# Side-chain recognition between a minibinder and NusB

The site on Mycoplasma NusB, a transcription antitermination protein, posed a problem of mixed chemistry. Its aromatic and aliphatic side chains lay among amides and carboxylates, and covering nonpolar surface risks stripping water from polar neighbours. All structures and binding effects described here were computed, and none was measured experimentally.

Target sequence: METSSSAIWKRRVSVVQVIYSELITDQDFSKIDLSDQRDNWIDFENKIFDNYLNNKHKYISLVESYLKSNWSLERLNTLCASILLEAISEFYVFKTPVKVLITESVKTAKNYCDENEYRIVNRVLEDFLKNEAVNT

Starting 92-residue minibinder: DFEEILEELEKAFEEILEIFEEELENDDDDDDDDDDDAEFAIFLFFYGIFNIVGRFFDAIPQGGSHNSSEKWKELEKLLKQAAEKVNEILEQ

Backbone model:
Amino acid sequence: METSSSAIWKRRVSVVQVIYSELITDQDFSKIDLSDQRDNWIDFENKIFDNYLNNKHKYISLVESYLKSNWSLERLNTLCASILLEAISEFYVFKTPVKVLITESVKTAKNYCDENEYRIVNRVLEDFLKNEAVNT
Amino acid sequence: DFEEILEELEKAFEEILEIFEEELENDDDDDDDDDDDAEFAIFLFFYGIFNIVGRFFDAIPQGGSHNSSEKWKELEKLLKQAAEKVNEILEQ
């Protein structure tokens, strides 16, 4: 049983839920007191979410650059967008190994999204991580 | 069950919006009480959002992928409509 791995995955999902809530409400969560929602968070979730908040516009632009040319983030399923934004932020904060990041993010998408949607998550992350290795 | 969650969401948001509208109607005068009441209503709104989103994530069954996508779209529509109404009320 992978209790440690499953616990980490659930922590990623917790961050995805908060990002999803911000995107769907079109609010700025850097201006809202989230202490109650973050009560059970440890350094892992806090750093990923704080980094996302500090780089939200940049990461949205990155995701859009890997979508079809006539697509914006709003045309992408909001949950898929949230999974991608968590993954990108986690990559920059913790340098999570590429295989782990893709596997765990696609696992999240498979649990909550349709096949077309989780294939988009997989493709965007693969392209992002390949290009970031080249551009660094 | 998704339908029960959606009914609770609609009921909770109507209650929050009624509180919001009552606070704003009483706040036609420009005093500091307006800011405290608006902040509390916003807190209740997001507390409700997080509770419902968390319950949706916990309640999604394994399998039935077509049904799940449709229920997510219903949730998303309701949350966006509620957020837009709160924003409109705050701009008044």

Initially, binder helix 2 laid F46 and F50 against the region around NusB F29, and F57 and I60 against NusB Y112. Helix 3 placed W72 by NusB Y20, and E76, L79 and K80 around NusB I24. Each mutant was built on the running best and compared with it. Residues below are the binder's unless assigned to NusB.

## The helical face around NusB Y20 and I24

Carrying E76R+L79F, the binder formed a weaker predicted interaction than the starting design. Both original residues had rested on NusB I24, and the mutant could not be placed reliably. Either charge reversal or added bulk may have been responsible.

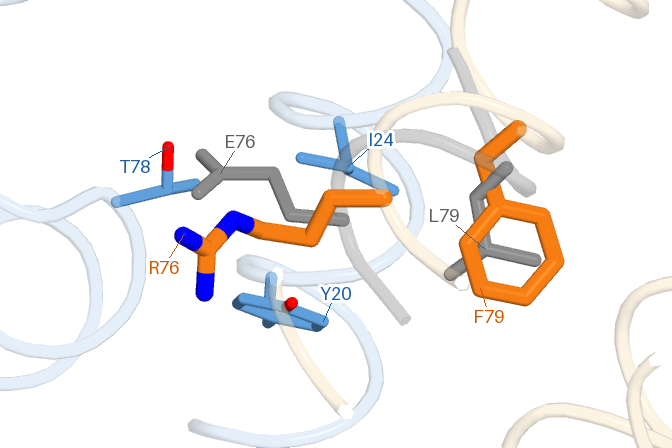
E76R+L79F overlaid on the earlier pose near NusB Y20, I24 and T78, with old side chains gray, new ones orange and target residues blue. Here and below, any dashes link polar atoms that lie close in one sampled model; a bond that most other predictions lack is treated as absent in the text.

The computed binding call for F45M+F57Y+E76R was a loss. F45 had only grazed NusB T25, whereas F57 had lain among NusB V13, Q17, L79 and Y112, where a hydroxyl might be costly to bury. With no dependable pose, and E76R again present, the cause remained open.

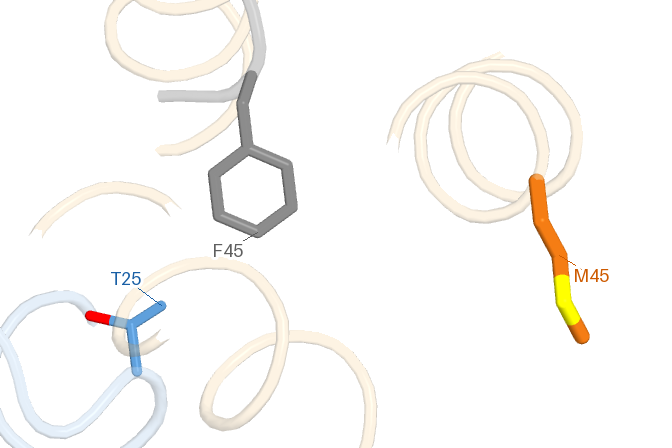
F45M overlaid on the earlier pose beside NusB T25.

Scoring W72F+K80Q suggested better binding, and this mutant became the running best. F72 kept tryptophan's packing against NusB L79 and Y112 but gave up its contact with NusB Y20 and its hydrogen bond to the NusB Y112 backbone. Q80, like lysine, met NusB I24. The contacts did not explain the gain.

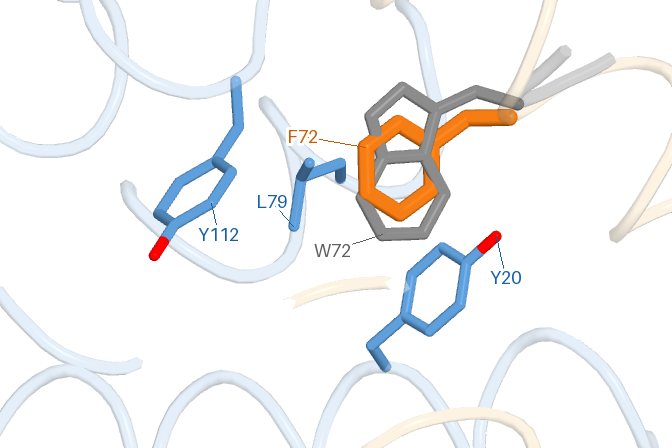
W72F among NusB Y20, L79 and Y112.

## The acidic edge and the loop around NusB F29

The N67G+S69R mutant was expected to bind about as well as the running best, and was set aside. R69 replaced serine's glancing contacts with packing against NusB N77, D114 and E117, forming a salt bridge to the last. G67 made no lasting contact, and F57 lost NusB V13. The ion pair may only have repaid its desolvation cost.

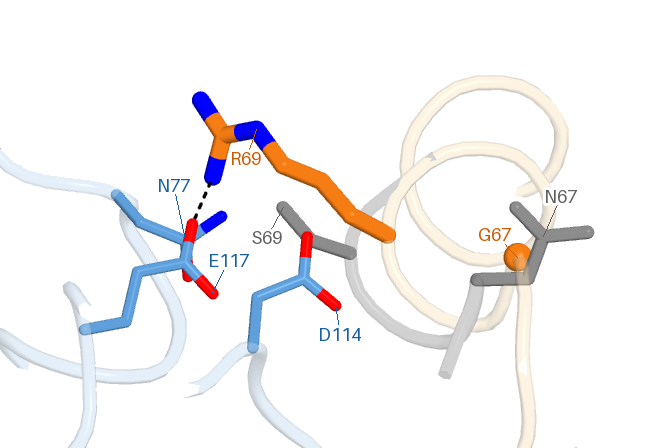
N67G+S69R near NusB N77, D114 and E117.

Predicted binding after F46E+N87H deteriorated, and no convincing complex emerged. F46 had nestled against NusB Q27, F29 and I32, a largely nonpolar patch probably ill suited to a carboxylate. However, N87, a hydrogen-bond partner of NusB Q27, was replaced simultaneously.

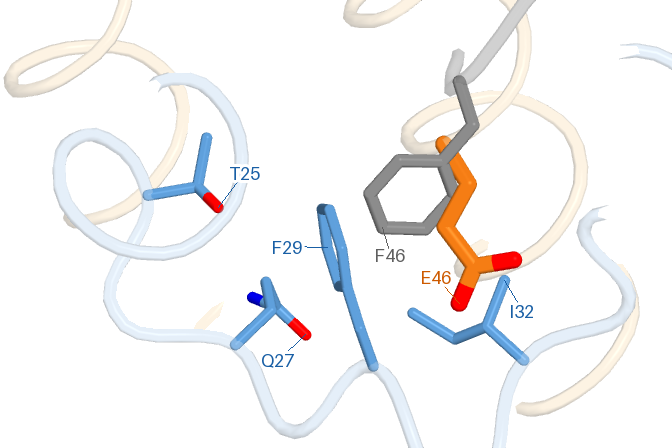
F46E beside NusB T25, Q27, F29 and I32.

## The central contacts of binder helices 2 and 3

The E76L mutant's affinity was estimated to be far lower than that of the running best. There, E76 had lain against NusB Y20 and I24 and hydrogen-bonded to the tyrosine; with leucine, the binder's placement became uncertain. Leucine can pack but cannot accept that bond, so this single substitution suggested that the polar interaction mattered.

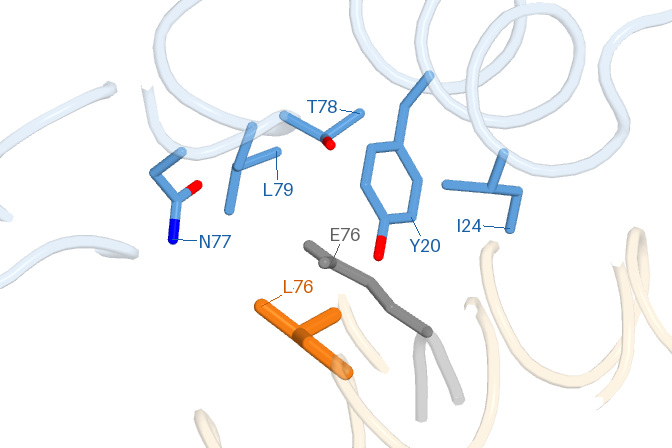
E76L with NusB Y20, I24, N77, T78 and L79.

Carrying N67I+F72W, the binder formed a weaker modelled interaction than the running best. Tryptophan regained its hydrogen bond to the NusB Y112 backbone, and the F57 backbone also bonded to that residue. I67 merely brushed the target, and V53 lost NusB Q17. Additional hydrogen bonds evidently did not ensure improvement, although neither substitution was isolated.

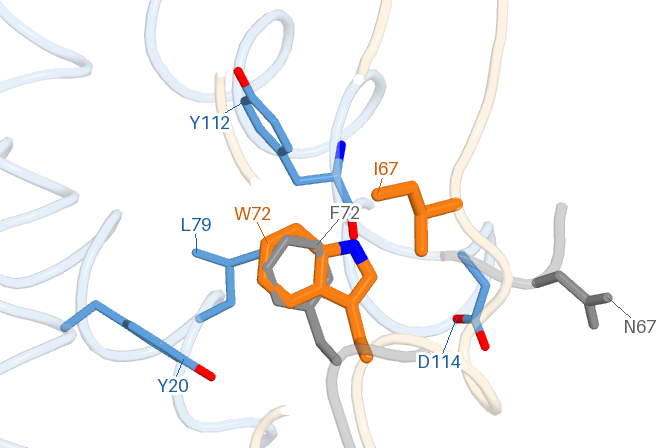
N67I+F72W near NusB Y20, L79, Y112 and D114.

For F50L+I60D, the predicted result was a loss of binding, without a trustworthy pose. F50 had contacted NusB S21, F29, L34 and Q37, and I60 had leaned on NusB Y112. A smaller side chain at the first site, or a charge beside the aromatic ring at the second, could have been costly.

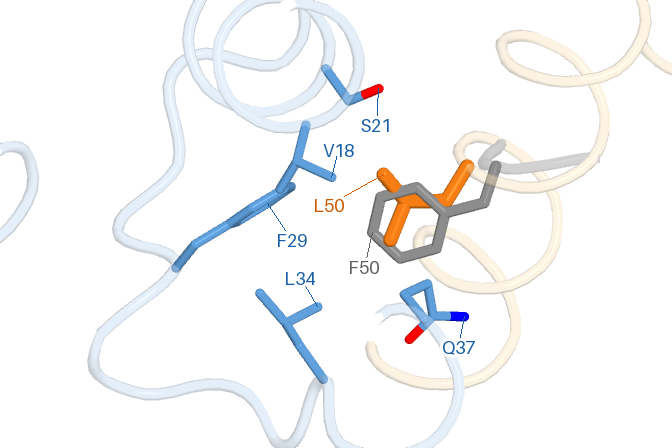
F50L among NusB V18, S21, F29, L34 and Q37.

Scoring F50Q+I60Y+Q62A+F72Y suggested far poorer binding, and the mutant's position was unresolved. Q62 had scarcely reached NusB N111, but the other substitutions put polar groups into packed positions facing NusB F29, L79 and Y112, plausibly spoiling their hydrophobic fit.

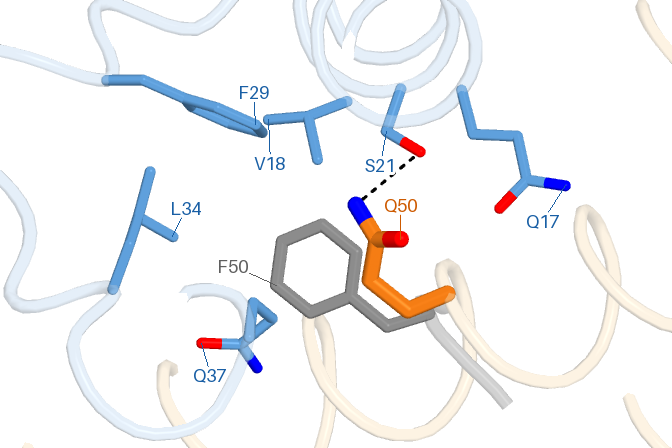
F50Q among NusB Q17, V18, S21, F29, L34 and Q37.

The L79M mutant was predicted to bind much as the running best did, and was not retained. Methionine preserved leucine's contact with NusB I24, although Q80 lost its own. The position seemed to tolerate another nonpolar chain of similar size.

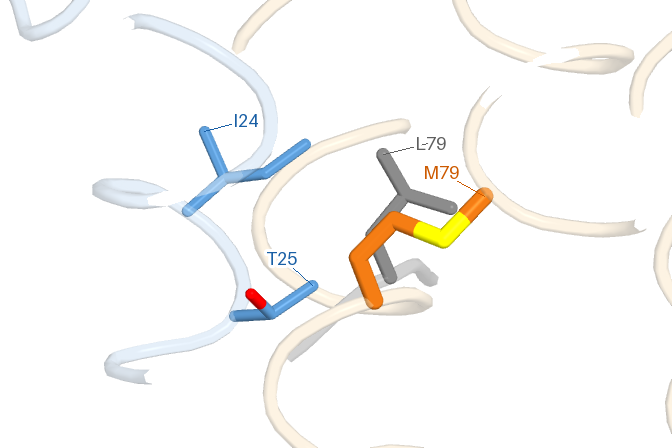
Binder L79M beside NusB I24 and T25.

## The NusB segment from Q17 to Q37

Computed binding after V86Y improved, giving a new running best. Valine had made no persistent contact, whereas tyrosine reached NusB Q27. Its longer, flat side chain probably extended the interface enough to outweigh the loss of Q80's contact with NusB I24.

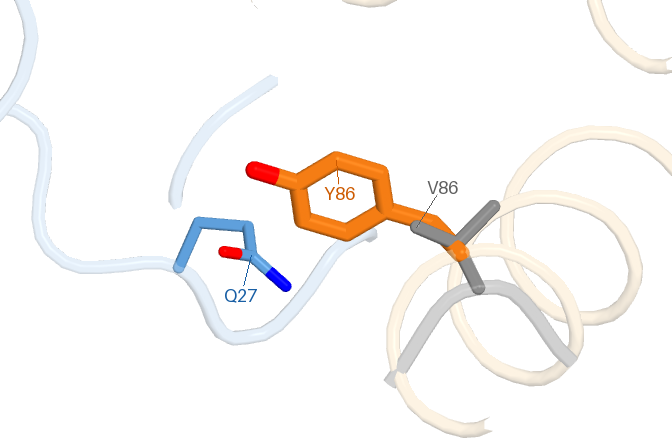
V86Y beside NusB Q27.

The affinity of F46W+F50Y+L79F+A83L was estimated to be far below that of the running best. Neither W46 nor Y50 retained contact with NusB F29, and although F79 added NusB T25, L83 only skimmed it. Y86 and N87 both lost NusB Q27. Despite some new contacts elsewhere, the combined bulk appeared to unseat this end of the binder.

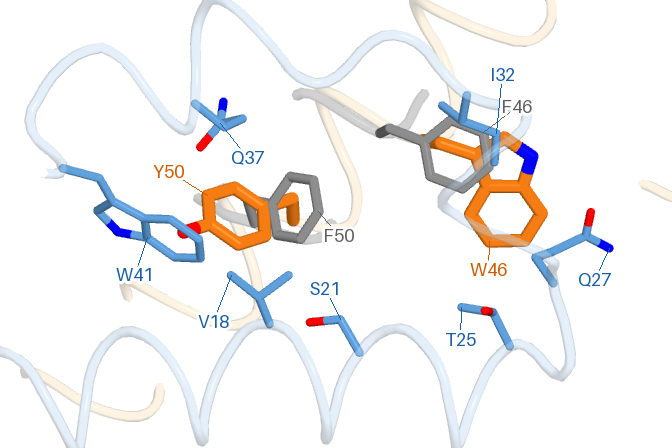
F46W+F50Y near NusB V18, S21, T25, Q27, I32, Q37 and W41.

Carrying E76L, now alongside Y86, the binder formed a far weaker predicted interaction than the running best. Replacing the carboxylate that bonded to NusB Y20 again left no credible pose, reinforcing the earlier inference.

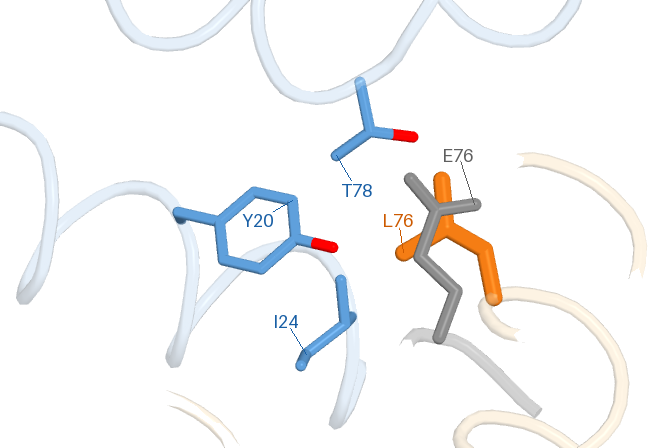
E76L near NusB Y20, I24 and T78.

The computed binding call for F50I+E84A was a gain, and both substitutions were kept. I50 held NusB V18, F29 and Q37 while releasing NusB S21 and L34, and Y47 gained NusB D36. Position 84 had no stable contact before or after. Compact isoleucine may have let the helix settle differently, but helix-favoring alanine could also have contributed.

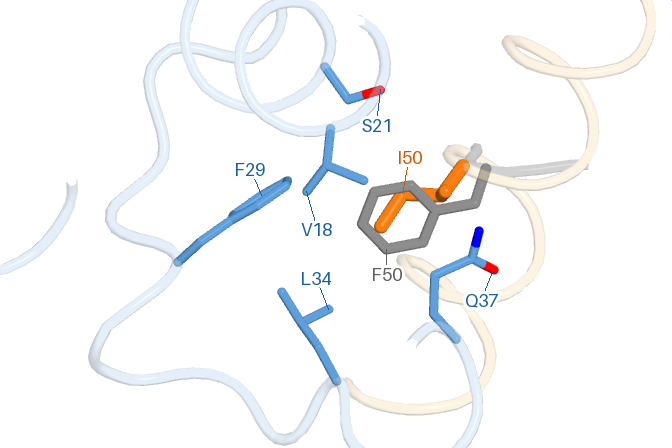
F50I among NusB V18, S21, F29, L34 and Q37.

Scoring D31S+F43S+I49V+G54I suggested far better binding, and the whole set was carried forward. F43 had lain against NusB D33 and D36; serine, arguably better suited to that acidic loop, hydrogen-bonded to the NusB D33 backbone. I54 packed against NusB Q17, which glycine had hardly reached, while V53 shifted from that residue to NusB Y20 and Y86 lost NusB Q27. S31 and V49 remained peripheral. Positions 43 and 54 were the likeliest contributors, though neither was tested alone.

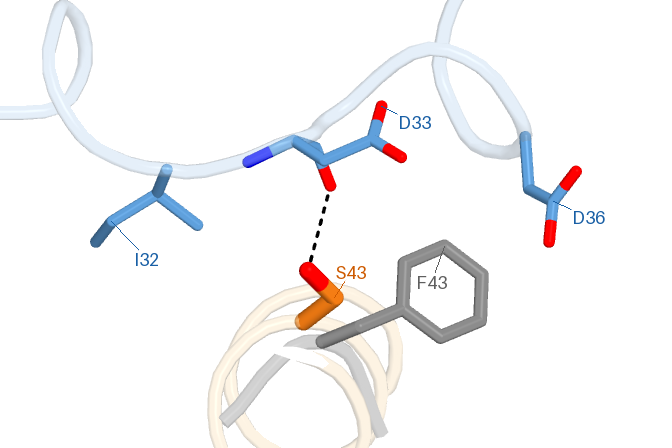
F43S beside NusB I32, D33 and D36.

## The rim around NusB Y112 and D114

The P61A+S65A+L75F mutant was expected to bind more avidly than the running best, and replaced it. Unlike proline, A61 settled against NusB Y112; A65 remained marginal, and F75 made less contact with NusB Y20 than leucine had, while F57 gained it. New hydrogen bonds joined the N67 backbone to NusB D114 and S68 to the NusB Y112 backbone, although S69 lost one to NusB D114. Removing proline's constraint may have helped the adjoining loop fit.

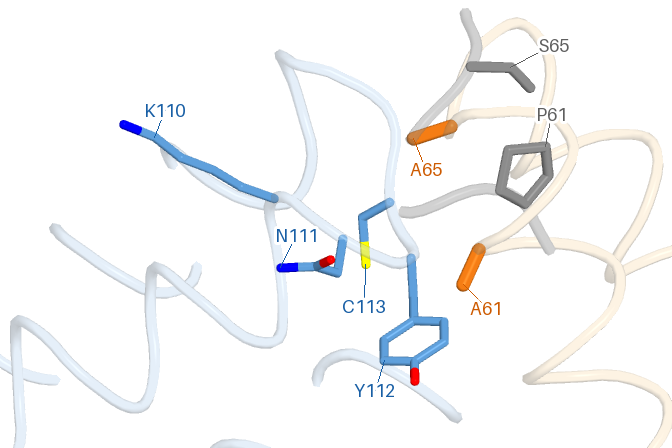
P61A+S65A near NusB K110, N111, Y112 and C113.

Predicted binding after F46W+S69G+F75R deteriorated sharply. W46 kept phenylalanine's partners, and R75 lost even a light touch on NusB Y20. G69 no longer made serine's backbone hydrogen bond to NusB D114, and N67 and S68 also lost bonds to that residue. Glycine may have loosened the start of helix 3, although the other substitutions could not be excluded as causes.

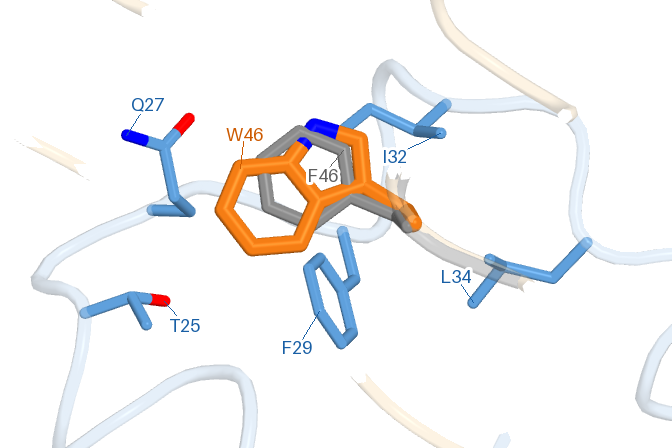
F46W among NusB T25, Q27, F29, I32 and L34.

## The interface as a whole

The best design overall combined D31S+F43S+I49V+F50I+G54I+P61A+S65A+W72F+L75F+K80Q+E84A+V86Y. It was predicted to bind far better than the starting design, through a confidently modelled interface.

Final sequence: DFEEILEELEKAFEEILEIFEEELENDDDDSDDDDDDAEFAISLFFYGVINIVIRFFDAIAQGGAHNSSEKFKEFEKLLQQAAAKYNEILEQ

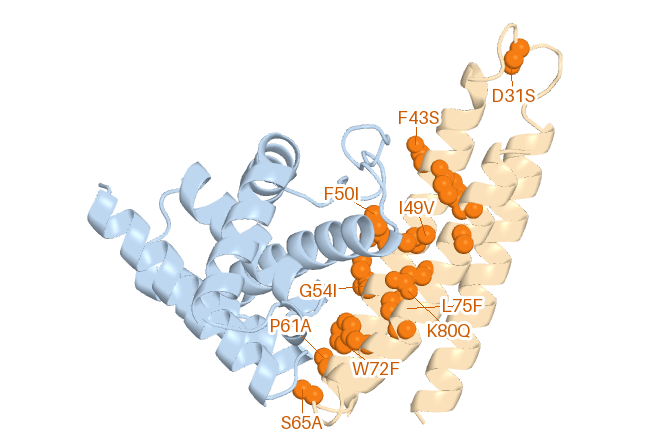
The final complex, with NusB pale blue, the binder pale orange and side chains that differ from the start as orange spheres.

The predictions favored a nonpolar binder face: F46 and I50 against the patch around NusB F29; V53, F57, I60, A61 and F72 around NusB Y20 and Y112; and L79 (or methionine) and small A83 by NusB I24 and T25. Within that face they favored E76, hydrogen-bonded to NusB Y20, the preference best supported by single substitutions. At the edges they favored small polar residues, with S43 bonding to the NusB D33 backbone and N67, S68 and S69 engaging NusB D114. Tyrosine at 86 helped when introduced, although its contact did not persist.

The predictions disfavored leucine at 76 most clearly. On the weaker evidence of combined substitutions, they also argued against arginine at 76, charged or polar groups at 46, 50, 57 and 60, glycine at 69, and enlarging several already packed side chains at once.